# A nanobody against a bulb-type lectin domain

The target was a bulb-type lectin domain-containing protein from Streptomycetaceae, possibly a single domain of it. The binding site combined a surface of strands with neighbouring loops.

Target sequence: MANADFQPRTLIRRNQAWTSGDGNTLLRLQEDGNFVVYRSGKAAWQAENVYPNGETAAFEMDGDLVVYDSAGRRIWHSDTAGNHGATFSVQDDGNVVIYNSNGRPIWQTNTAG

Starting nanobody: QVQLAESGGGLVQAGGSLRLSCAASGRTDDLFYMGWFRQAPGKERDFVAGITIDSGSTYYADSVKGRFTITRDNYKNTLYLQMDSLKPEDTAVYYCKGVLWDLTSLRPIPVWGQGTLVTVSS

Computed backbone of the complex, before any changes:
Amino acid sequence: MANADFQPRTLIRRNQAWTSGDGNTLLRLQEDGNFVVYRSGKAAWQAENVYPNGETAAFEMDGDLVVYDSAGRRIWHSDTAGNHGATFSVQDDGNVVIYNSNGRPIWQTNTAG
Amino acid sequence: QVQLAESGGGLVQAGGSLRLSCAASGRTDDLFYMGWFRQAPGKERDFVAGITIDSGSTYYADSVKGRFTITRDNYKNTLYLQMDSLKPEDTAVYYCKGVLWDLTSLRPIPVWGQGTLVTVSS
């Protein structure tokens, strides 16, 4: 198992993804503006109210995972701000998880399979 | 459509080294991940090492960290696995995996090579 752990400040734009170590799980910002978790080649989750406007997604210094539109407006977030020292993990089992600085999960897509 | 062709497998004594190659051909521009997996007889296919093409980030299974090194030649579209300090437990068929974006369906599509056998004798 080779989960991919990311520190703040990491960012993707359209057609990029955060990818787990074995390539099974992706959190992708798509060309169509949607923000989607794929597990084993199949869509398993999407962020509400992002499609079709997502332009960038960022994991920020305060532990928030955020999608912005073309005007730079926040259109979706994990609502995990206030968690300095958080990490963001795209996991080989299909899950995407934000952990606080103590290693406890504070948000997830719940897409493990 | 992408084809993957592994080479470099063979018989080697414990403690020895091998270098595996995986040549990617076809529509390789959509490839965003490549990796190595292995399957010992009677076991499931296990992850060995992976690399993301856009960032160059590498990942290793715990059992091979410090012994195996994954690299990729972007110009040749060829993935390598340098295997050092080989053990009998490394005996397996080694498979190259690629993942590409299907721009029509927007889905990631895995592709696999045919496999190359590595046998490590004690």

Every structure and binding outcome described here was computed rather than measured. Residues are numbered sequentially along each chain, not by an antibody scheme.

At the start, binder Y33, F37, F47, Y59 and K97 gathered around the target's G21–D22–G23 loop. In the binder's third complementarity-determining region (CDR3), W101 lay against target A17, L26 and R28, while residues 106–108 covered a patch around target Q30 and Y38. Each step made substitutions in the parent, meaning the best design so far.

## Step 1: V99Q, D102S, P108A

With V99Q, D102S and P108A, the nanobody was predicted to bind far worse. In the parent's CDR3, P108 rested on target L26, Y38 and G41, V99 grazed target G23, and D102 had no stable contact. Losing the proline ring was a plausible cause, but the variant could not be placed reliably on the target.

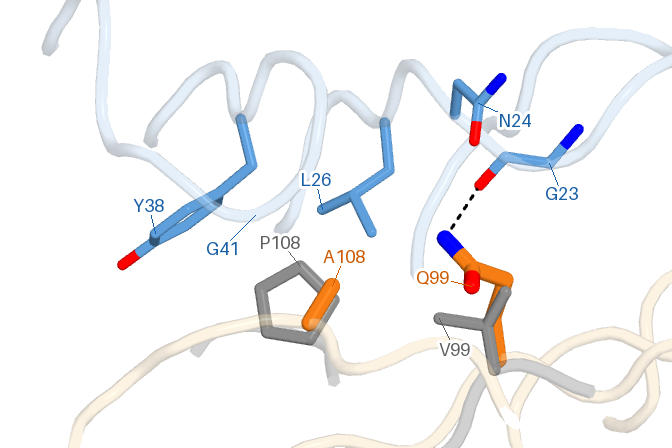
P108A and V99Q near target G23, L26, Y38 and G41, with old side chains gray, new ones orange and target residues blue. Dashes in these pictures mark polar contacts in a single prediction; the text follows the consensus of the predictions, so the two can differ.

## Step 2: Y33T, W101L

Y33T and W101L gave far worse predicted binding. Binder Y33, in CDR1, had lain against the target loop and hydrogen-bonded to its G21 and D22 backbone, while W101 had covered the strands. No dependable complex emerged, perhaps because two broad aromatic surfaces shrank at once.

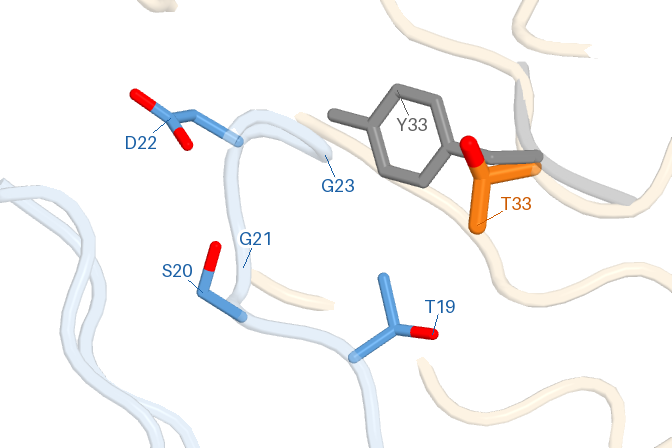
Y33T overlaid on the parent's pose, beside target T19 through G23.

## Step 3: G56E, P108G, I109P, P110A

The variant carrying G56E, P108G, I109P and P110A was predicted to bind far worse. Of these binder positions, only P108 had touched the target consistently. Glycine there would remove a nonpolar ring and loosen CDR3, although the variant's contacts remained uncertain.

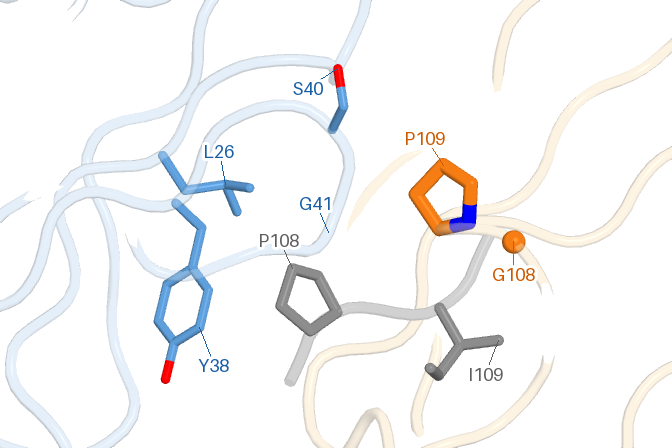
P108G and I109P on the parent's pose, near target L26, Y38 and G41.

## Step 4: S105G

S105G was predicted to bind better and became the parent. In CDR3, the serine had lacked a steady partner, whereas the glycine backbone hydrogen-bonded to target R28. Glycine allows backbone angles that other residues disfavor, which may have let the loop turn toward the arginine. Meanwhile, binder L106 lost its contact with target D32.

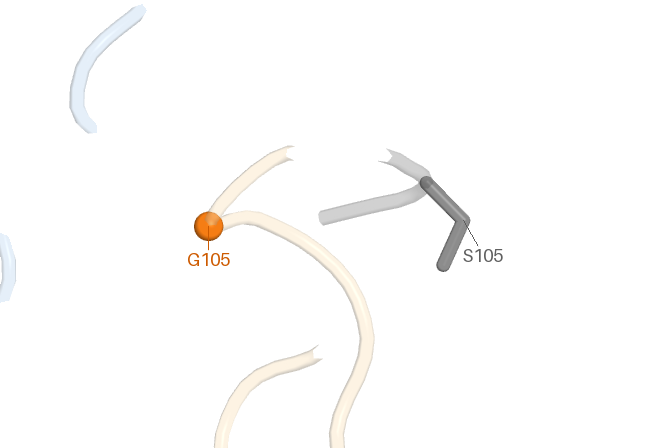
S105G with the old binder overlaid on the new pose and no target residue close enough to draw.

## Step 5: T52I, L106R, R107G, P108A

Together, T52I, L106R, R107G and P108A made predicted binding far worse. Binder T52 had touched target T19, and residues 106–108 had met target L26, R28, Q30 and Y38. The variant had no clear placement. It may have suffered from losing both side chains against Y38, or from bringing a positive charge near R28.

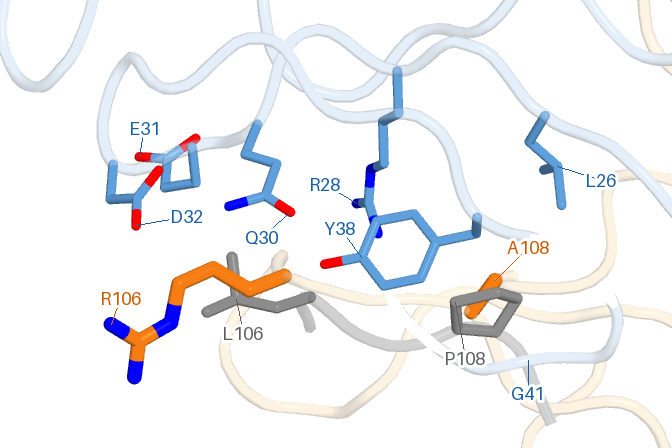
L106R and P108A near target L26, R28, Q30 and Y38.

## Step 6: T52N, Y59Q

The CDR2 pair T52N and Y59Q was predicted to bind far worse. Binder T52 had sat against target T19, and binder Y59 against target A4 and G21. Polar amides may have covered these small residues poorly, though there was no trustworthy structure to check.

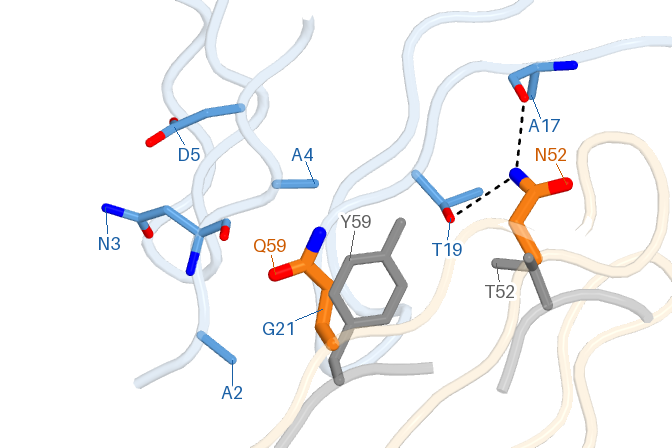
Y59Q and T52N near target A4, T19 and G21.

## Step 7: F32N, T52V, L106Y, R107P

F32N, T52V, L106Y and R107P yielded better predicted binding, and all were carried forward. Binder Y106 kept leucine's contact with target Q30 and its backbone hydrogen bond to R28, while adding contact with D32 and a backbone bond to Y38. Binder V52 still met target T19. However, N32 gave up phenylalanine's contact with target L26, and P107 only brushed target Y38, where arginine had rested.

Elsewhere, binder W101 regained contact with target A17, the D102 backbone bonded to target R28, and L103 reached target N15. Proline may have stiffened CDR3 in a useful shape, but no substitution could be credited individually.

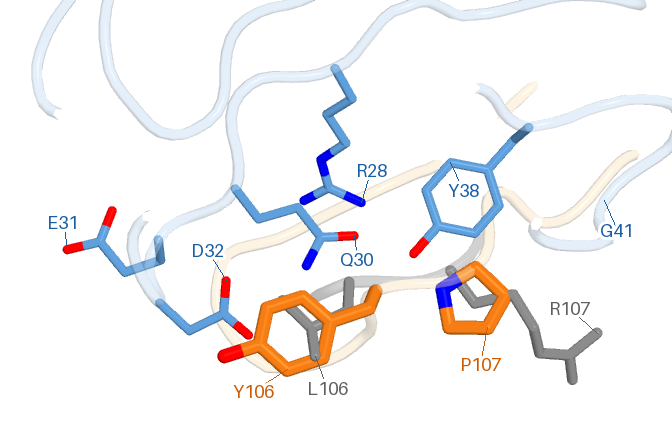
L106Y and R107P near target R28, Q30, D32 and Y38.

## Step 8: Y33F, G50I, Y59P, V99K

After Y33F, G50I, Y59P and V99K, predicted binding was far worse, with no credible arrangement of the complex. All four binder positions had bordered the target's G21–G23 loop. Possible causes included losing the Y33 hydroxyl, crowding the loop with larger residues at 50 and 99, and distorting the backbone with proline at 59.

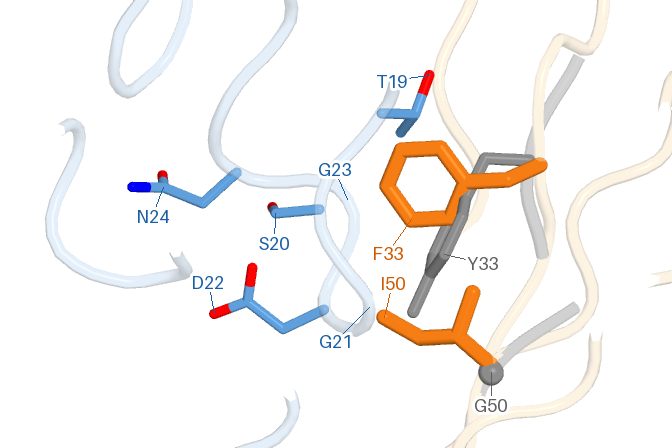
Y33F and G50I on the parent's pose, beside target T19 through N24.

## Step 9: Y33M, D102R, P107V, P108Q

The combination Y33M, D102R, P107V and P108Q was predicted to bind far worse. Its contacts were unresolved. Methionine probably could not replace tyrosine's hydrogen bonds to the target loop, and CDR3 lost two rigid prolines near target Y38 while gaining a positive charge near target R28.

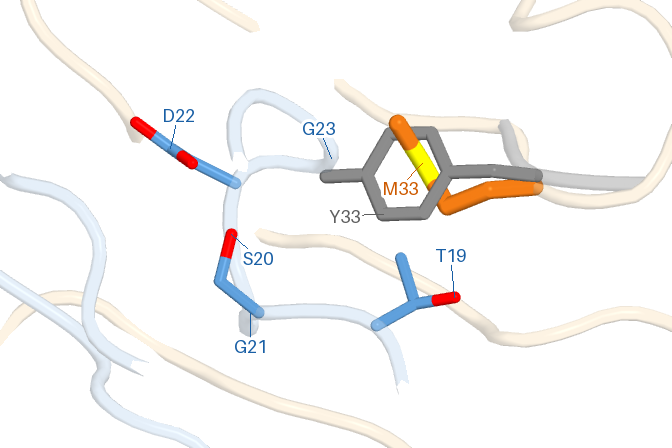
Y33M on the parent's pose, beside target T19 through G23.

## Step 10: Y33S, Y59S, D102N, P108A

Y33S, Y59S, D102N and P108A led to far worse predicted binding. Small side chains replaced two binder rings around target G21 and another against target L26 and Y38. That loss of surface could explain why no convincing complex formed in the prediction.

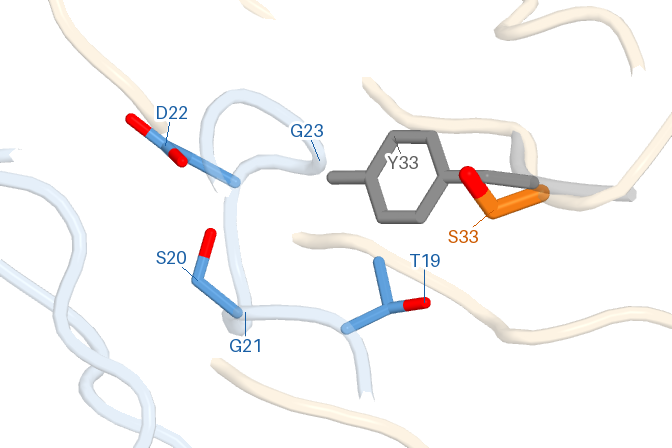
Y33S on the parent's pose, beside target T19 through G23.

## Step 11: D30S, L100Y

With D30S in CDR1 and L100Y in CDR3, the design was predicted to bind better and became the parent. Neither position held a steady target contact before or after, so direct contacts did not explain the gain. Binder N32 acquired a hydrogen bond to target T19, suggesting an indirect effect on loop shape.

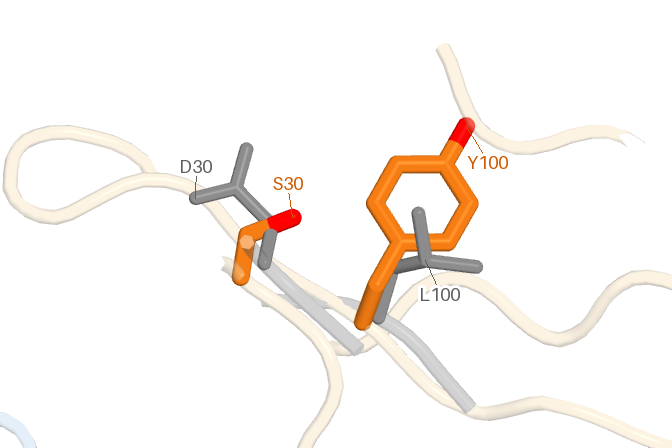
D30S and L100Y, with no target residue close enough to draw.

## Step 12: D54E

D54E left predicted binding about the same and was not kept. In CDR2, aspartate had skimmed target A17, whereas the longer glutamate lay against target Q16. A new contact did not automatically make a better design.

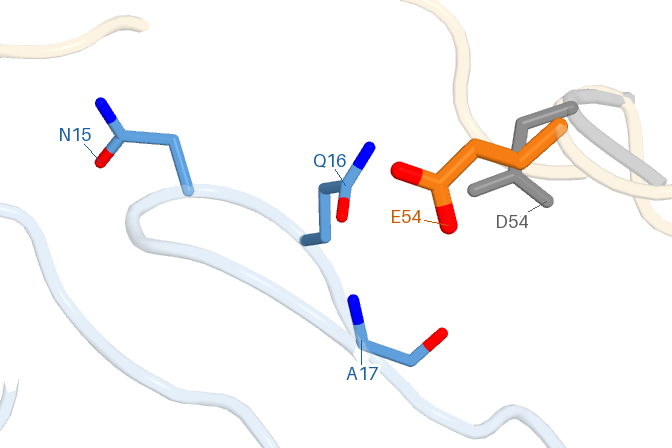
D54E near target N15, Q16 and A17.

## Step 13: Y33G

Y33G alone was predicted to bind far worse. Glycine removed the side chain that had covered target G21–G23 and hydrogen-bonded to the backbone there, and the binder's placement became uncertain. This isolated the importance of Y33, though it did not separate the roles of ring and hydroxyl.

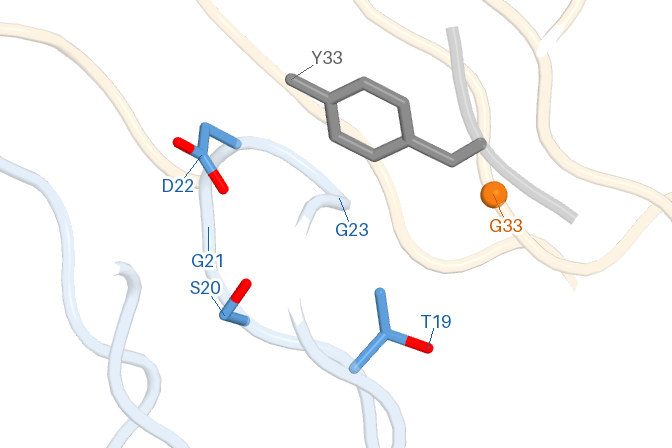
Y33G beside target T19 through G23.

## Step 14: K97Y

K97Y made predicted binding far worse. Binder K97, at the base of CDR3, had hydrogen-bonded to the backbone of target D22. Lysine's flexible, positively charged side chain suits an acidic loop, and a stiff ring may have missed that bond or crowded the site. No reliable structure distinguished these explanations.

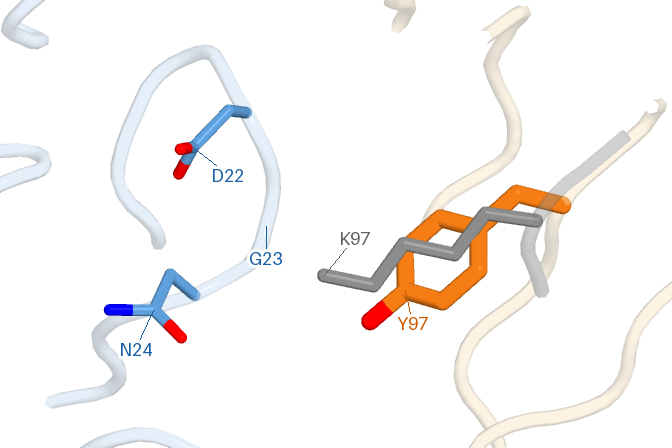
K97Y near target D22, G23 and N24.

## Step 15: N32F, G105S, P108A, P110E

The design with N32F, G105S, P108A and P110E was predicted to bind far worse, and its geometry was unclear. It reverted binder N32 and G105, which had bonded to target T19 and R28 respectively, and removed the P108 ring from target L26 and Y38. Since the starting design had formed an interface with F32 and S105, the proline substitutions were the likelier causes.

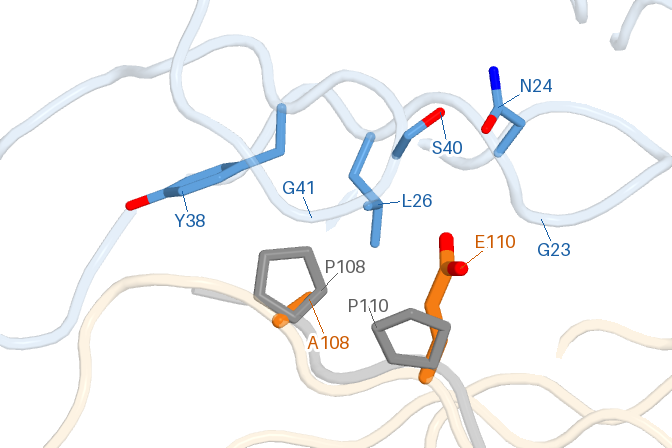
P108A and P110E near target N24, L26, Y38 and G41.

## Step 16: D54E, T104G, P110A

D54E, T104G and P110A produced better predicted binding and were retained. Binder E54 now both touched and hydrogen-bonded to target Q16, while positions 104 and 110 still lacked stable contacts. Binder Y33 gained contact with target T19, and G105 lost its bond to target R28. Because D54E alone had been neutral, the gain probably required one or both CDR3 substitutions.

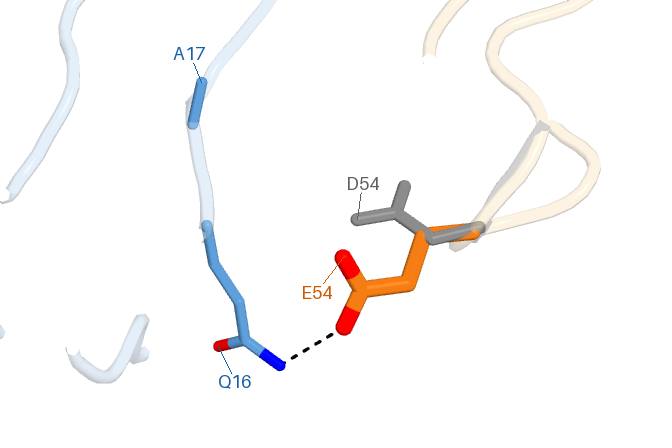
D54E near target Q16 and A17.

## The final design

The design from step 16 was the best overall, predicted to bind far better than the start through a confidently modelled interface. It carried D30S, F32N, T52V, D54E, L100Y, T104G, S105G, L106Y, R107P and P110A.

Final sequence: QVQLAESGGGLVQAGGSLRLSCAASGRTDSLNYMGWFRQAPGKERDFVAGIVIESGSTYYADSVKGRFTITRDNYKNTLYLQMDSLKPEDTAVYYCKGVYWDLGGYPPIAVWGQGTLVTVSS

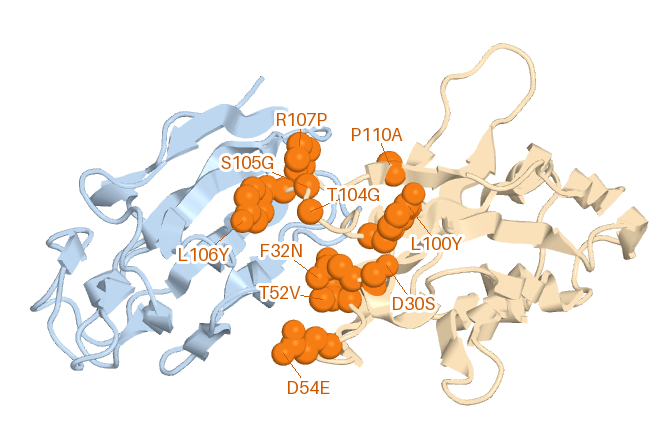
The final complex, with the target pale blue, the binder pale orange and side chains that differ from the start as orange spheres.

## What this target wants from a binder

Around the target's G21–G23 loop, the predictions favored aromatic cover and hydrogen bonds to the backbone. Binder Y33 and K97 had the firmest support, from single substitutions, with F37, F47 and Y59 completing that patch. On the target strands, they favored the broad ring of binder W101 and the compact ring of P108, although these two and Y59 were only ever changed alongside other positions.

At the edges, the favored binder had polar N32 and small, nonpolar V52 at target T19, E54 at target Q16, and a CDR3 with flexible glycines ahead of Y106 and P107. Of these, only G105 improved predicted binding when introduced alone. The predictions argued against shrinking the central rings or putting an aromatic residue at 97, and favored adjusting the loops around an intact core.